Mutating a nanobody against a Chryseobacterium DUF3127 protein

The starting design is a nanobody that rests mainly on the strands of a DUF3127 domain-containing protein from Chryseobacterium sp. Its structures and all changes in binding are computed, and none is confirmed by measurement.

Target: MEIYGTIIRRTEVEQKTENFRVQKFILDASYRDNTSGQMYENTLEFQVSGNSIEKLAAISDNSRVKVFFSPQGKEVEKKDGSGKFIAQNLNAWKFELLIQNQNGTQQSTGNNQSTTGSVYQK

Starting nanobody: QVQLVESGGGSVQAGGSLRLSCAASGNGVSELDRGWFRQAPGKEREGVAALSYLKGKTYYADSVKGRFTVSLDNAKNTVYLQMNSLKPEDTALYYCAAGWVSIYSDPLEPKYWQYWGQGTQVTVSA

The two are predicted to dock like this:
């Protein structure tokens, strides 16, 4: 599945297990129906894992992208035993960068976000 | 790919008027947001006026409200900035911008804009 939008924010990368990392991002996929002129708000949460985390890291916030994704869901038992719920995600696995956003100057440095939040003390 | 061509800059005495123009060309330009920004020497670039495509609304910096008017000619894909009652404080390099600004973002904030012109100088003498 494919959708156009603007990446407006992202979470930190979370290490779920020794071999499994996840990160989430928010896409503003709002659009205007050209026939009616009506604006439709559409704000979606996506998940990336594995190598797709590095693909997302190459894209700055406020960039316009085409997101390739698969909806995934499964029925999961609630921890308190009170029943089941659907755990579902929009899993992004490919991006086409349409517009790289870099504060009004076009610098070809790629991703402007650090993948490490560490600050050296000296 | 979007290209922006600015014109209409120049020198004027305080109280005068200027009209800036920015013609846009490229695929999908009729559905882009449009904005005007300015940068004075030693200052950061600041938003002046913006048109939100999705919201169908205009936005102005407080310092220019009532004096500046942004408008769009859809047939020419050209945005204008009418600047009246100019002050020496309005002296700056004026940039036209276009892009996709999220409906949750401040449209007067430069970091949300993707396409930029080269700028046109406006100088207002006392």
């Amino acid at each position: 599945m494919e959708i156009y939008g603007t990446i407006i924010r992202r979470t930190e990368v979370e290490q779920k297990t020794e071999n499994f990392r996840v990160q989430k991002f928010i896409l503003d996929a709002s659009y205007r129906d050209n026939t009616s002129g009506q604006m439709y708000e559409n704000t979606l949460e996506f998940q990336v894992s594995g190598n797709s985390i590095e693909k997302l890291a190459a894209i700055s916030d406020n960039s316009r992208v085409k997101v390739f994704f698969s909806p995934q869901g499964k029925e999961v038992e609630k921890k308190d035993g009170s029943g089941k719920f659907i755990a579902q995600n929009l899993n992004a696995w490919k991006f086409e960068l349409l517009i790289q956003n870099q504060n009004g100057t076009q610098q070809s440095t790629g991703n402007n976000q650090s993948t490490t939040g560490s600050v050296y003390q000296k | 790919q979007v290209q922006l061509v600015e014109s209409g800059g120049g020198s004027v005495q305080a109280g005068g008027s200027l009209r800036l123009s920015c013609a846009a060309s490229g695929n999908g330009v009729s559905e882009l947001d449009r904005g005007w920004f300015r940068q004075a020497p030693g200052k950061e670039r600041e938003g002046v006026a913006a048109l939100s495509y999705l919201k169908g609304k205009t936005y102005y910096a407080d310092s220019v409200k009532g004096r500046f008017t942004v408008s769009l000619d859809n047939a020419k894909n050209t945005v204008y900035l009418q600047m009246n009652s100019l002050k020496p404080e309005d002296t700056a390099l004026y940039y036209c911008a276009a892009g996709w600004v999220s409906i949750y973002s401040d449209p007067l904030e430069p970091k949300y804009w993707q396409y930029w012109g080269q700028g046109t100088q406006v100088t207002v003498s006392a």

Numbering is sequential along each chain, with no antibody scheme. The nanobody's CDR1 and CDR2 meet the target around Arg32 and Asn34, while CDR3 stretches from the target's Asp28 and Thr43 across to Asn62, Ile99 and Asn101. Each candidate adds mutations to the template, the best nanobody so far, and is compared with it.

What happens when E31D, Y53S, S102N and Y112V are combined? The candidate is a far poorer predicted binder. In the template, Glu31 and Tyr53 hydrogen-bond to the target's Asn34, Ser102 bonds to its Asp28, and Tyr112 lies against its Asn62. Shorter side chains may fall short of these partners, but no reliable pose emerges and no single mutation can be blamed.

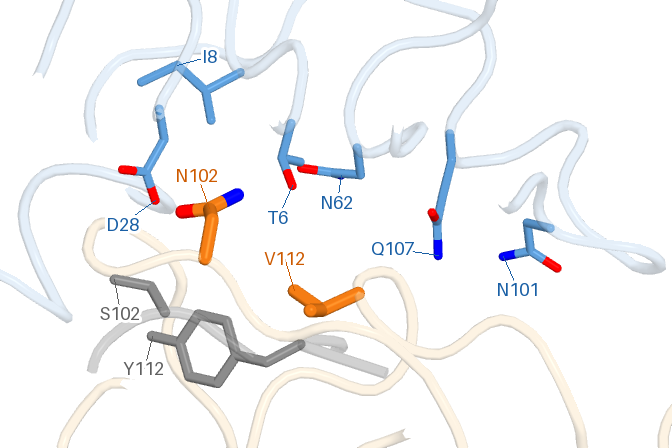
S102N and Y112V near target Asp28 and Asn62, with old side chains gray, new ones orange and target residues blue. The close-ups each come from a single predicted structure, whose polar contacts are dashed; only those that persist from model to model count as bonds in the text.

How does E109V, in CDR3, fare? It is predicted to be advantageous and becomes the template. The pose shifts, but neither glutamate nor valine touches the target consistently, so contacts do not explain the gain.

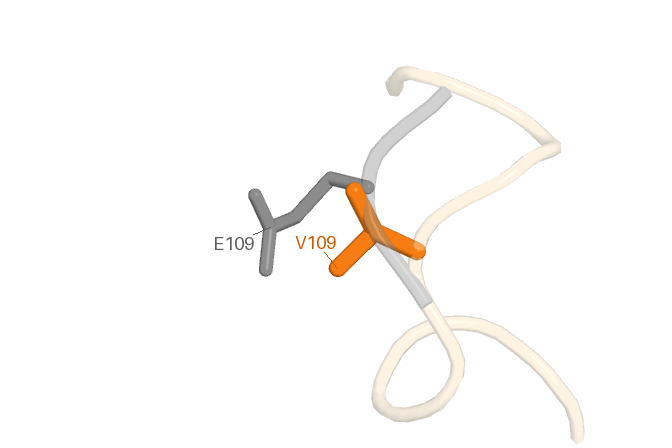
E109V, with no target residue close enough to draw.

What does S52K do in CDR2? It is predicted to be very damaging. Ser52 has no lasting target contact, and the lysine variant has no dependable pose, leaving the cause unclear.

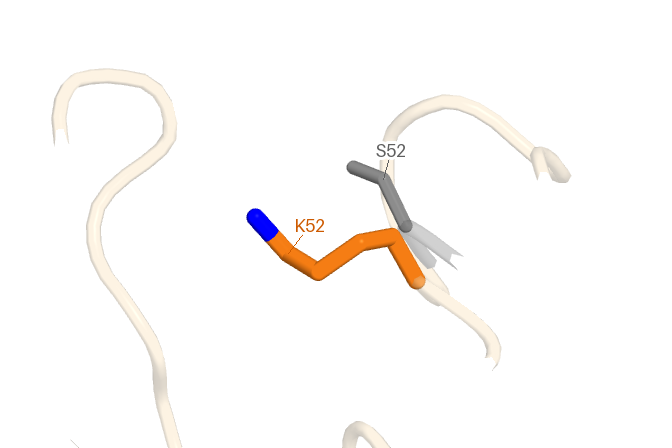
S52K, with no target residue within drawing range.

What about E31D, P110A, Y112N and Q114N together? This is a much poorer predicted binder, with no convincing placement. The template's Glu31 bonds to target Asn34, Tyr112 and Gln114 both meet target Asn62, and Pro110 makes no regular contact. Shortening the contacting side chains while freeing the backbone at the proline could be costly, though the effects cannot be separated.

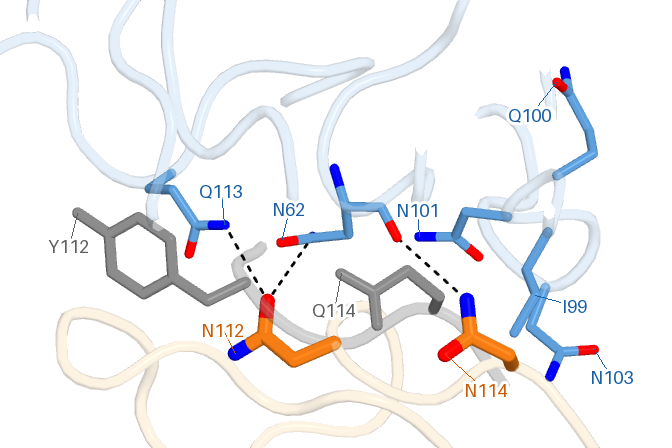
Q114N and Y112N near target Asn62, Ile99 and Asn101.

How does I103K change CDR3? The candidate is a poorer predicted binder. Ile103 bonds through its backbone to the target's Asp28 and packs against its Ser30 and Glu41. Those acids might seem to invite lysine, yet no trustworthy pose results, suggesting that compact nonpolar packing matters more than opposite charge.

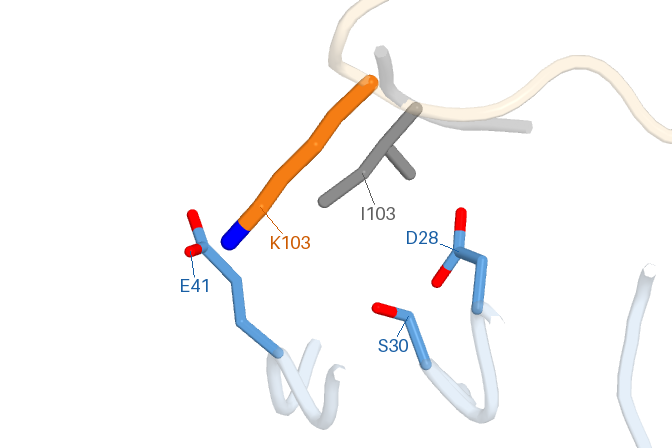
I103K laid onto the template's pose, beside target Asp28, Ser30 and Glu41.

What follows from L54Y in CDR2? Predicted binding is far poorer. Leu54 nestles against the target's Ser30, Tyr31 and Arg32, whereas the tyrosine variant cannot be placed with confidence. Its longer, rigid side chain may not fit there.

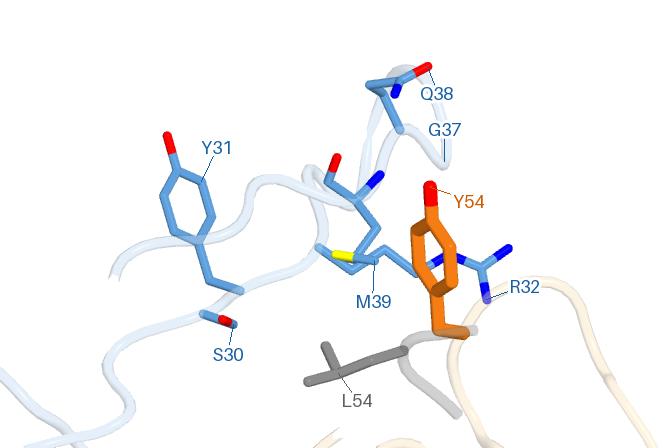
L54Y laid onto the template's pose, near target Ser30, Tyr31 and Arg32.

How do S52K, T58V, S105R and W113L behave as a set? They give a better predicted binder, and all are carried forward. In CDR3, Ser105 only grazes the target's Asn62, but the longer Arg105 hydrogen-bonds to it and to the backbone of target Ile8. Positions 52 and 58 still lack steady contacts, and position 113 still just brushes target Asn101.

The pose shifts too: Lys55 gains target Met39, and Trp100 and Ser102 gain target Thr6, while Leu54 leaves target Arg32 and Trp100 leaves target Ile99. Arg105 is a plausible contributor, but no mutation is isolated. S52K, so damaging alone in the predictions, evidently depends on its company.

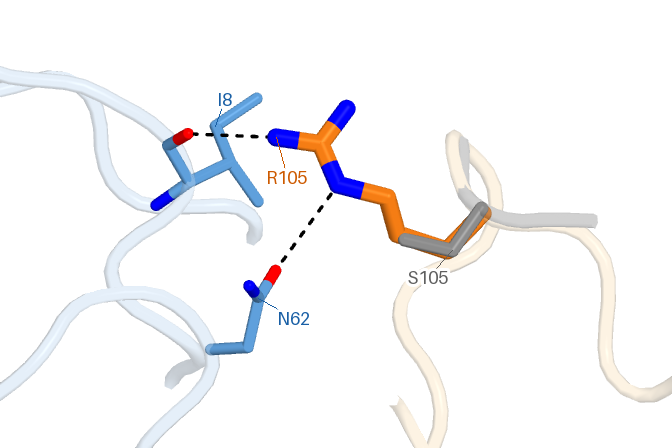
S105R beside target Ile8 and Asn62, with the old nanobody laid onto the new pose.

What is the effect of Y53W, I103K, L113W and Q114E? Together they are predicted to be severely damaging. The template's Tyr53 lies on target Arg32, Ile103 on target Ser30 and Glu41, and Gln114 on target Ile99 and Asn101, which Leu113 skims. No credible pose replaces this arrangement. I103K is suspect from its earlier showing, but the others may contribute.

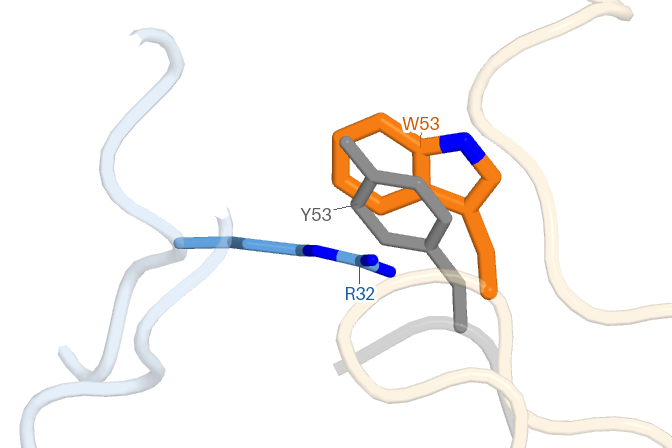
Y53W laid onto the template's pose, beside target Arg32.

How does I103R compare with the template? It is a far poorer predicted binder. Isoleucine's fit against target Ser30 and Glu41 gives way to an uncertain pose. As with lysine, a long, charged side chain seems ill suited to this spot.

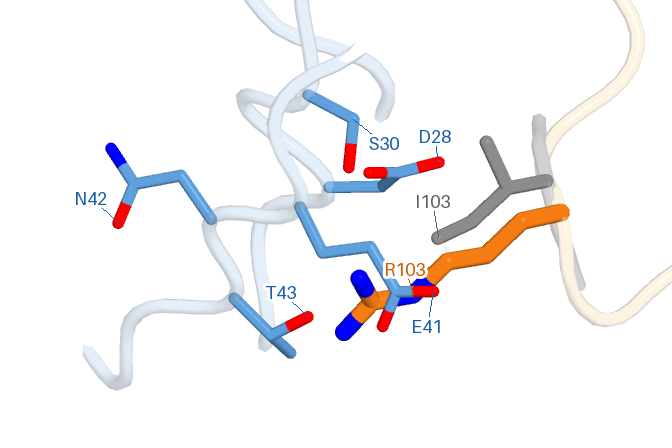
I103R laid onto the template's pose, near target Asp28, Ser30 and Glu41.

What does L54Y do on the present template? Again it is predicted to be very damaging. Leu54 now rests on target Ser30 and Tyr31, and tyrosine still yields no reliable pose, which supports a limit on size or shape.

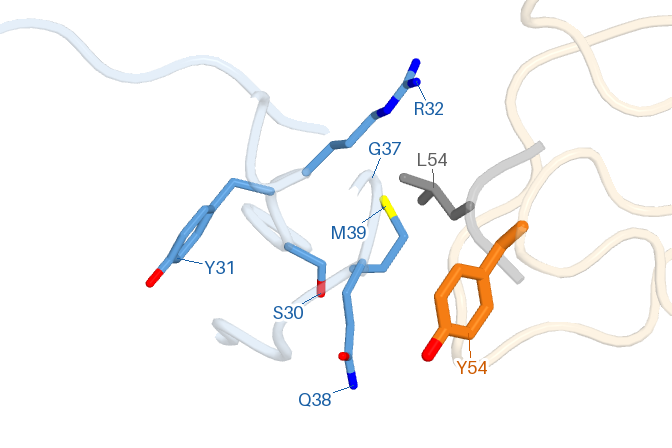
L54Y near target Ser30, Tyr31, Arg32 and Met39.

And Y53D, next door? It makes a poorer predicted binder. Tyr53 packs on the target's Arg32 and bonds to it through the nanobody backbone. Aspartate could in principle pair with that arginine, but merely grazes target Met39. The pose shifts, parting Leu54, Lys55 and Trp100 from target Tyr31, Met39 and Thr6, respectively. Tyrosine's broad ring probably helps seat the loop.

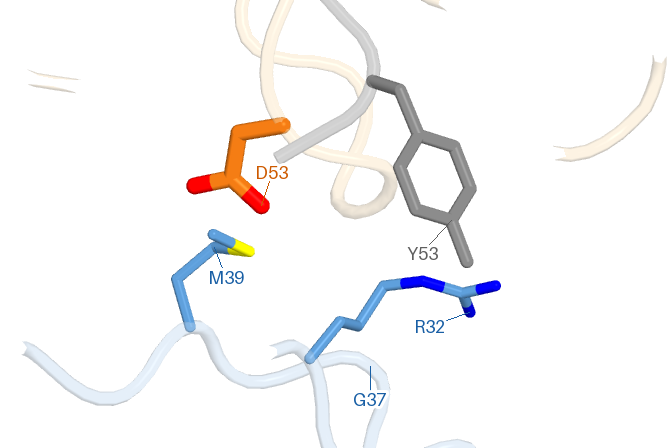
Y53D near target Arg32, Gly37 and Met39.

What comes of D33S in CDR1? The result is a better predicted binder and the new template. Neither aspartate nor serine keeps a target contact, but the pose adjusts and Leu54 packs on target Met39. The benefit is presumably indirect.

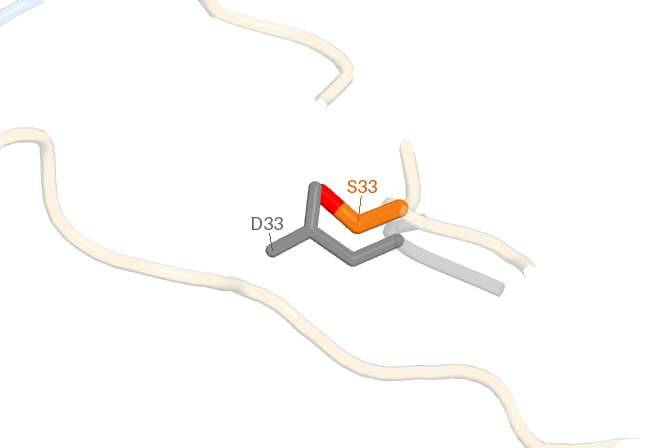
D33S, with no target residue near enough to show.

How does Y104K fare in CDR3? It is predicted to be highly damaging. Tyr104 covers the target's Ile8, Asp28 and Thr43 and hydrogen-bonds to Thr43. The lysine variant has no dependable pose, perhaps because a flexible chain cannot replace a flat ring tipped with a hydroxyl.

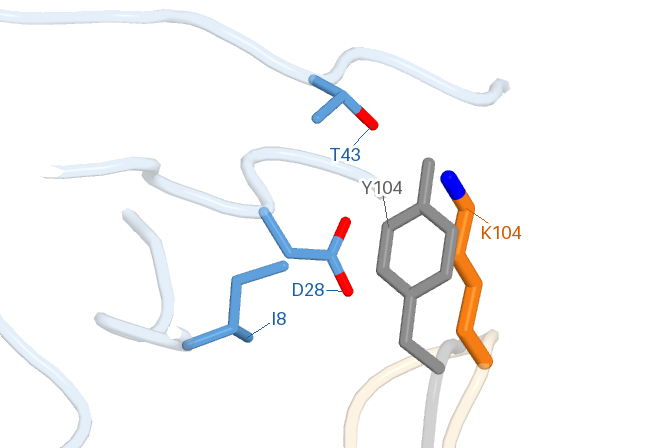
Y104K laid onto the template's pose, beside target Ile8, Asp28 and Thr43.

What does R105G do? It leaves a much poorer predicted binder. Glycine loses arginine's bonds to target Asn62 and the Ile8 backbone, the pose shifts, and Ser102 loses its bond to target Asp28. This suggests that Arg105 anchors the loop, although glycine's flexibility may add to the loss.

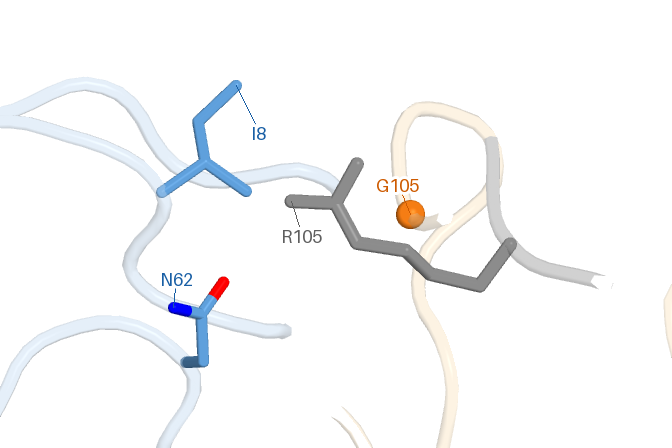
R105G beside target Ile8 and Asn62.

What of Y53R, I103F, P110M and Y112V in combination? Predicted binding is far poorer, and the pose is unresolved. The mutations replace Tyr53 on target Arg32 and Asn34, Ile103 on target Ser30, Met39 and Glu41, Tyr112 on target Asn62, and the noncontacting Pro110. Charge repulsion at 53 or crowding at 103 is possible, but neither is tested alone.

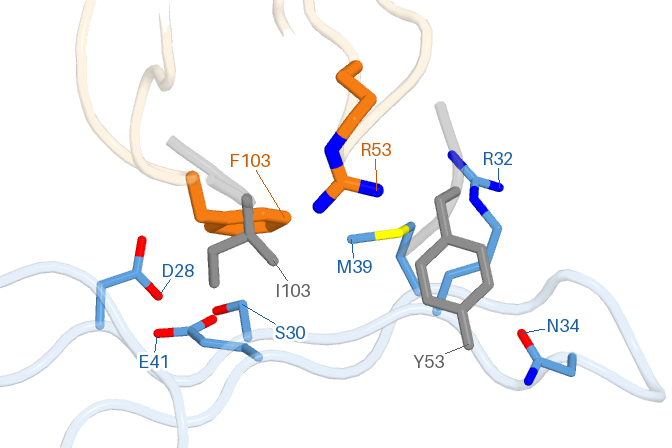
I103F and Y53R near target Asp28, Arg32, Met39 and Glu41.

Where does I103V leave the design? It is a poorer predicted binder. Valine keeps the backbone bond to target Asp28 and the packing on Ser30 and Met39, but no longer reaches Glu41, and the nanobody's Leu54 slips off target Ser30. Isoleucine's extra carbon appears to complete the fit.

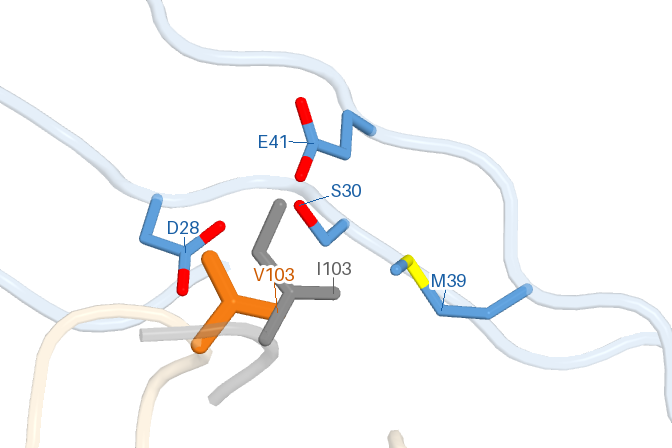
I103V beside target Asp28, Ser30, Met39 and Glu41.

How does Y112F fare in CDR3? It is predicted to be tolerated, with about the same binding, and the template stays. Phenylalanine packs on target Asn62 as tyrosine does, so the hydroxyl seems dispensable.

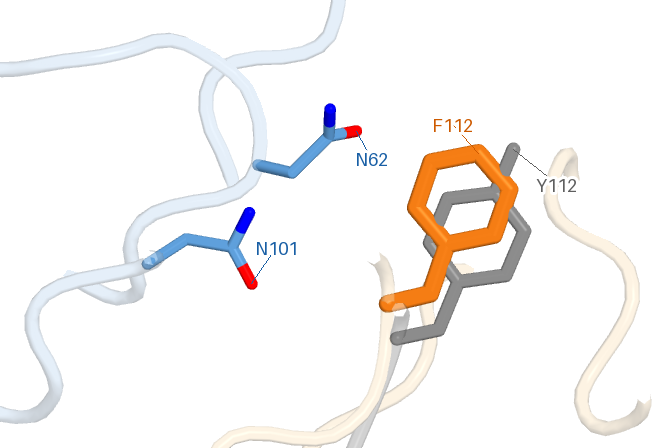
Y112F near target Asn62 and Asn101.

The best design overall carries D33S, S52K, T58V, S105R, E109V and W113L. It is a far better predicted binder than the start, with a confidently modelled interface.

Final nanobody: QVQLVESGGGSVQAGGSLRLSCAASGNGVSELSRGWFRQAPGKEREGVAALKYLKGKVYYADSVKGRFTVSLDNAKNTVYLQMNSLKPEDTALYYCAAGWVSIYRDPLVPKYLQYWGQGTQVTVSA

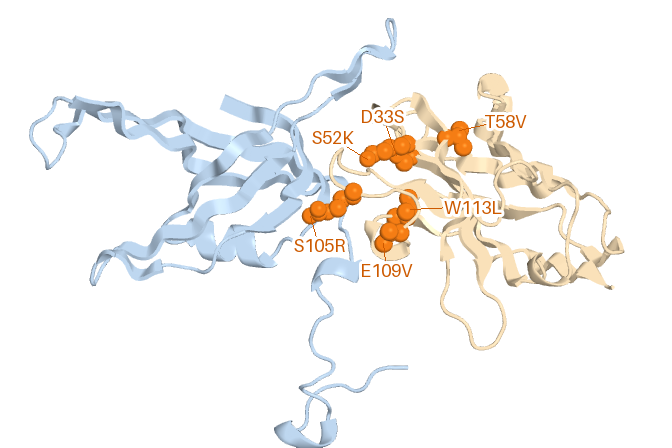
The final complex, with the target pale blue, the nanobody pale orange and side chains that differ from the start as orange spheres.

For this target, the predictions favor a CDR3 with isoleucine at 103 against target Ser30, Met39 and Glu41, tyrosine at 104 over target Ile8, Asp28 and Thr43, and arginine at 105 reaching target Asn62 and the Ile8 backbone. In CDR2 they favor tyrosine at 53 on target Arg32 and leucine at 54 against target Ser30, Tyr31 and Met39. Either tyrosine or phenylalanine serves at 112. Glu31, Lys55, Trp100, Ser102, Lys111, Gln114 and Tyr115 complete the nanobody's interface, though none is varied alone. Away from the contacts, Ser33 and Val109 are preferred.

The predictions argue against lysine, arginine or valine at 103, lysine at 104, glycine at 105, aspartate at 53, tyrosine at 54, and lysine at 52 introduced alone. At 53, 103 and 104, a well-fitting side chain does better in the models than a charge chosen to oppose a nearby target residue.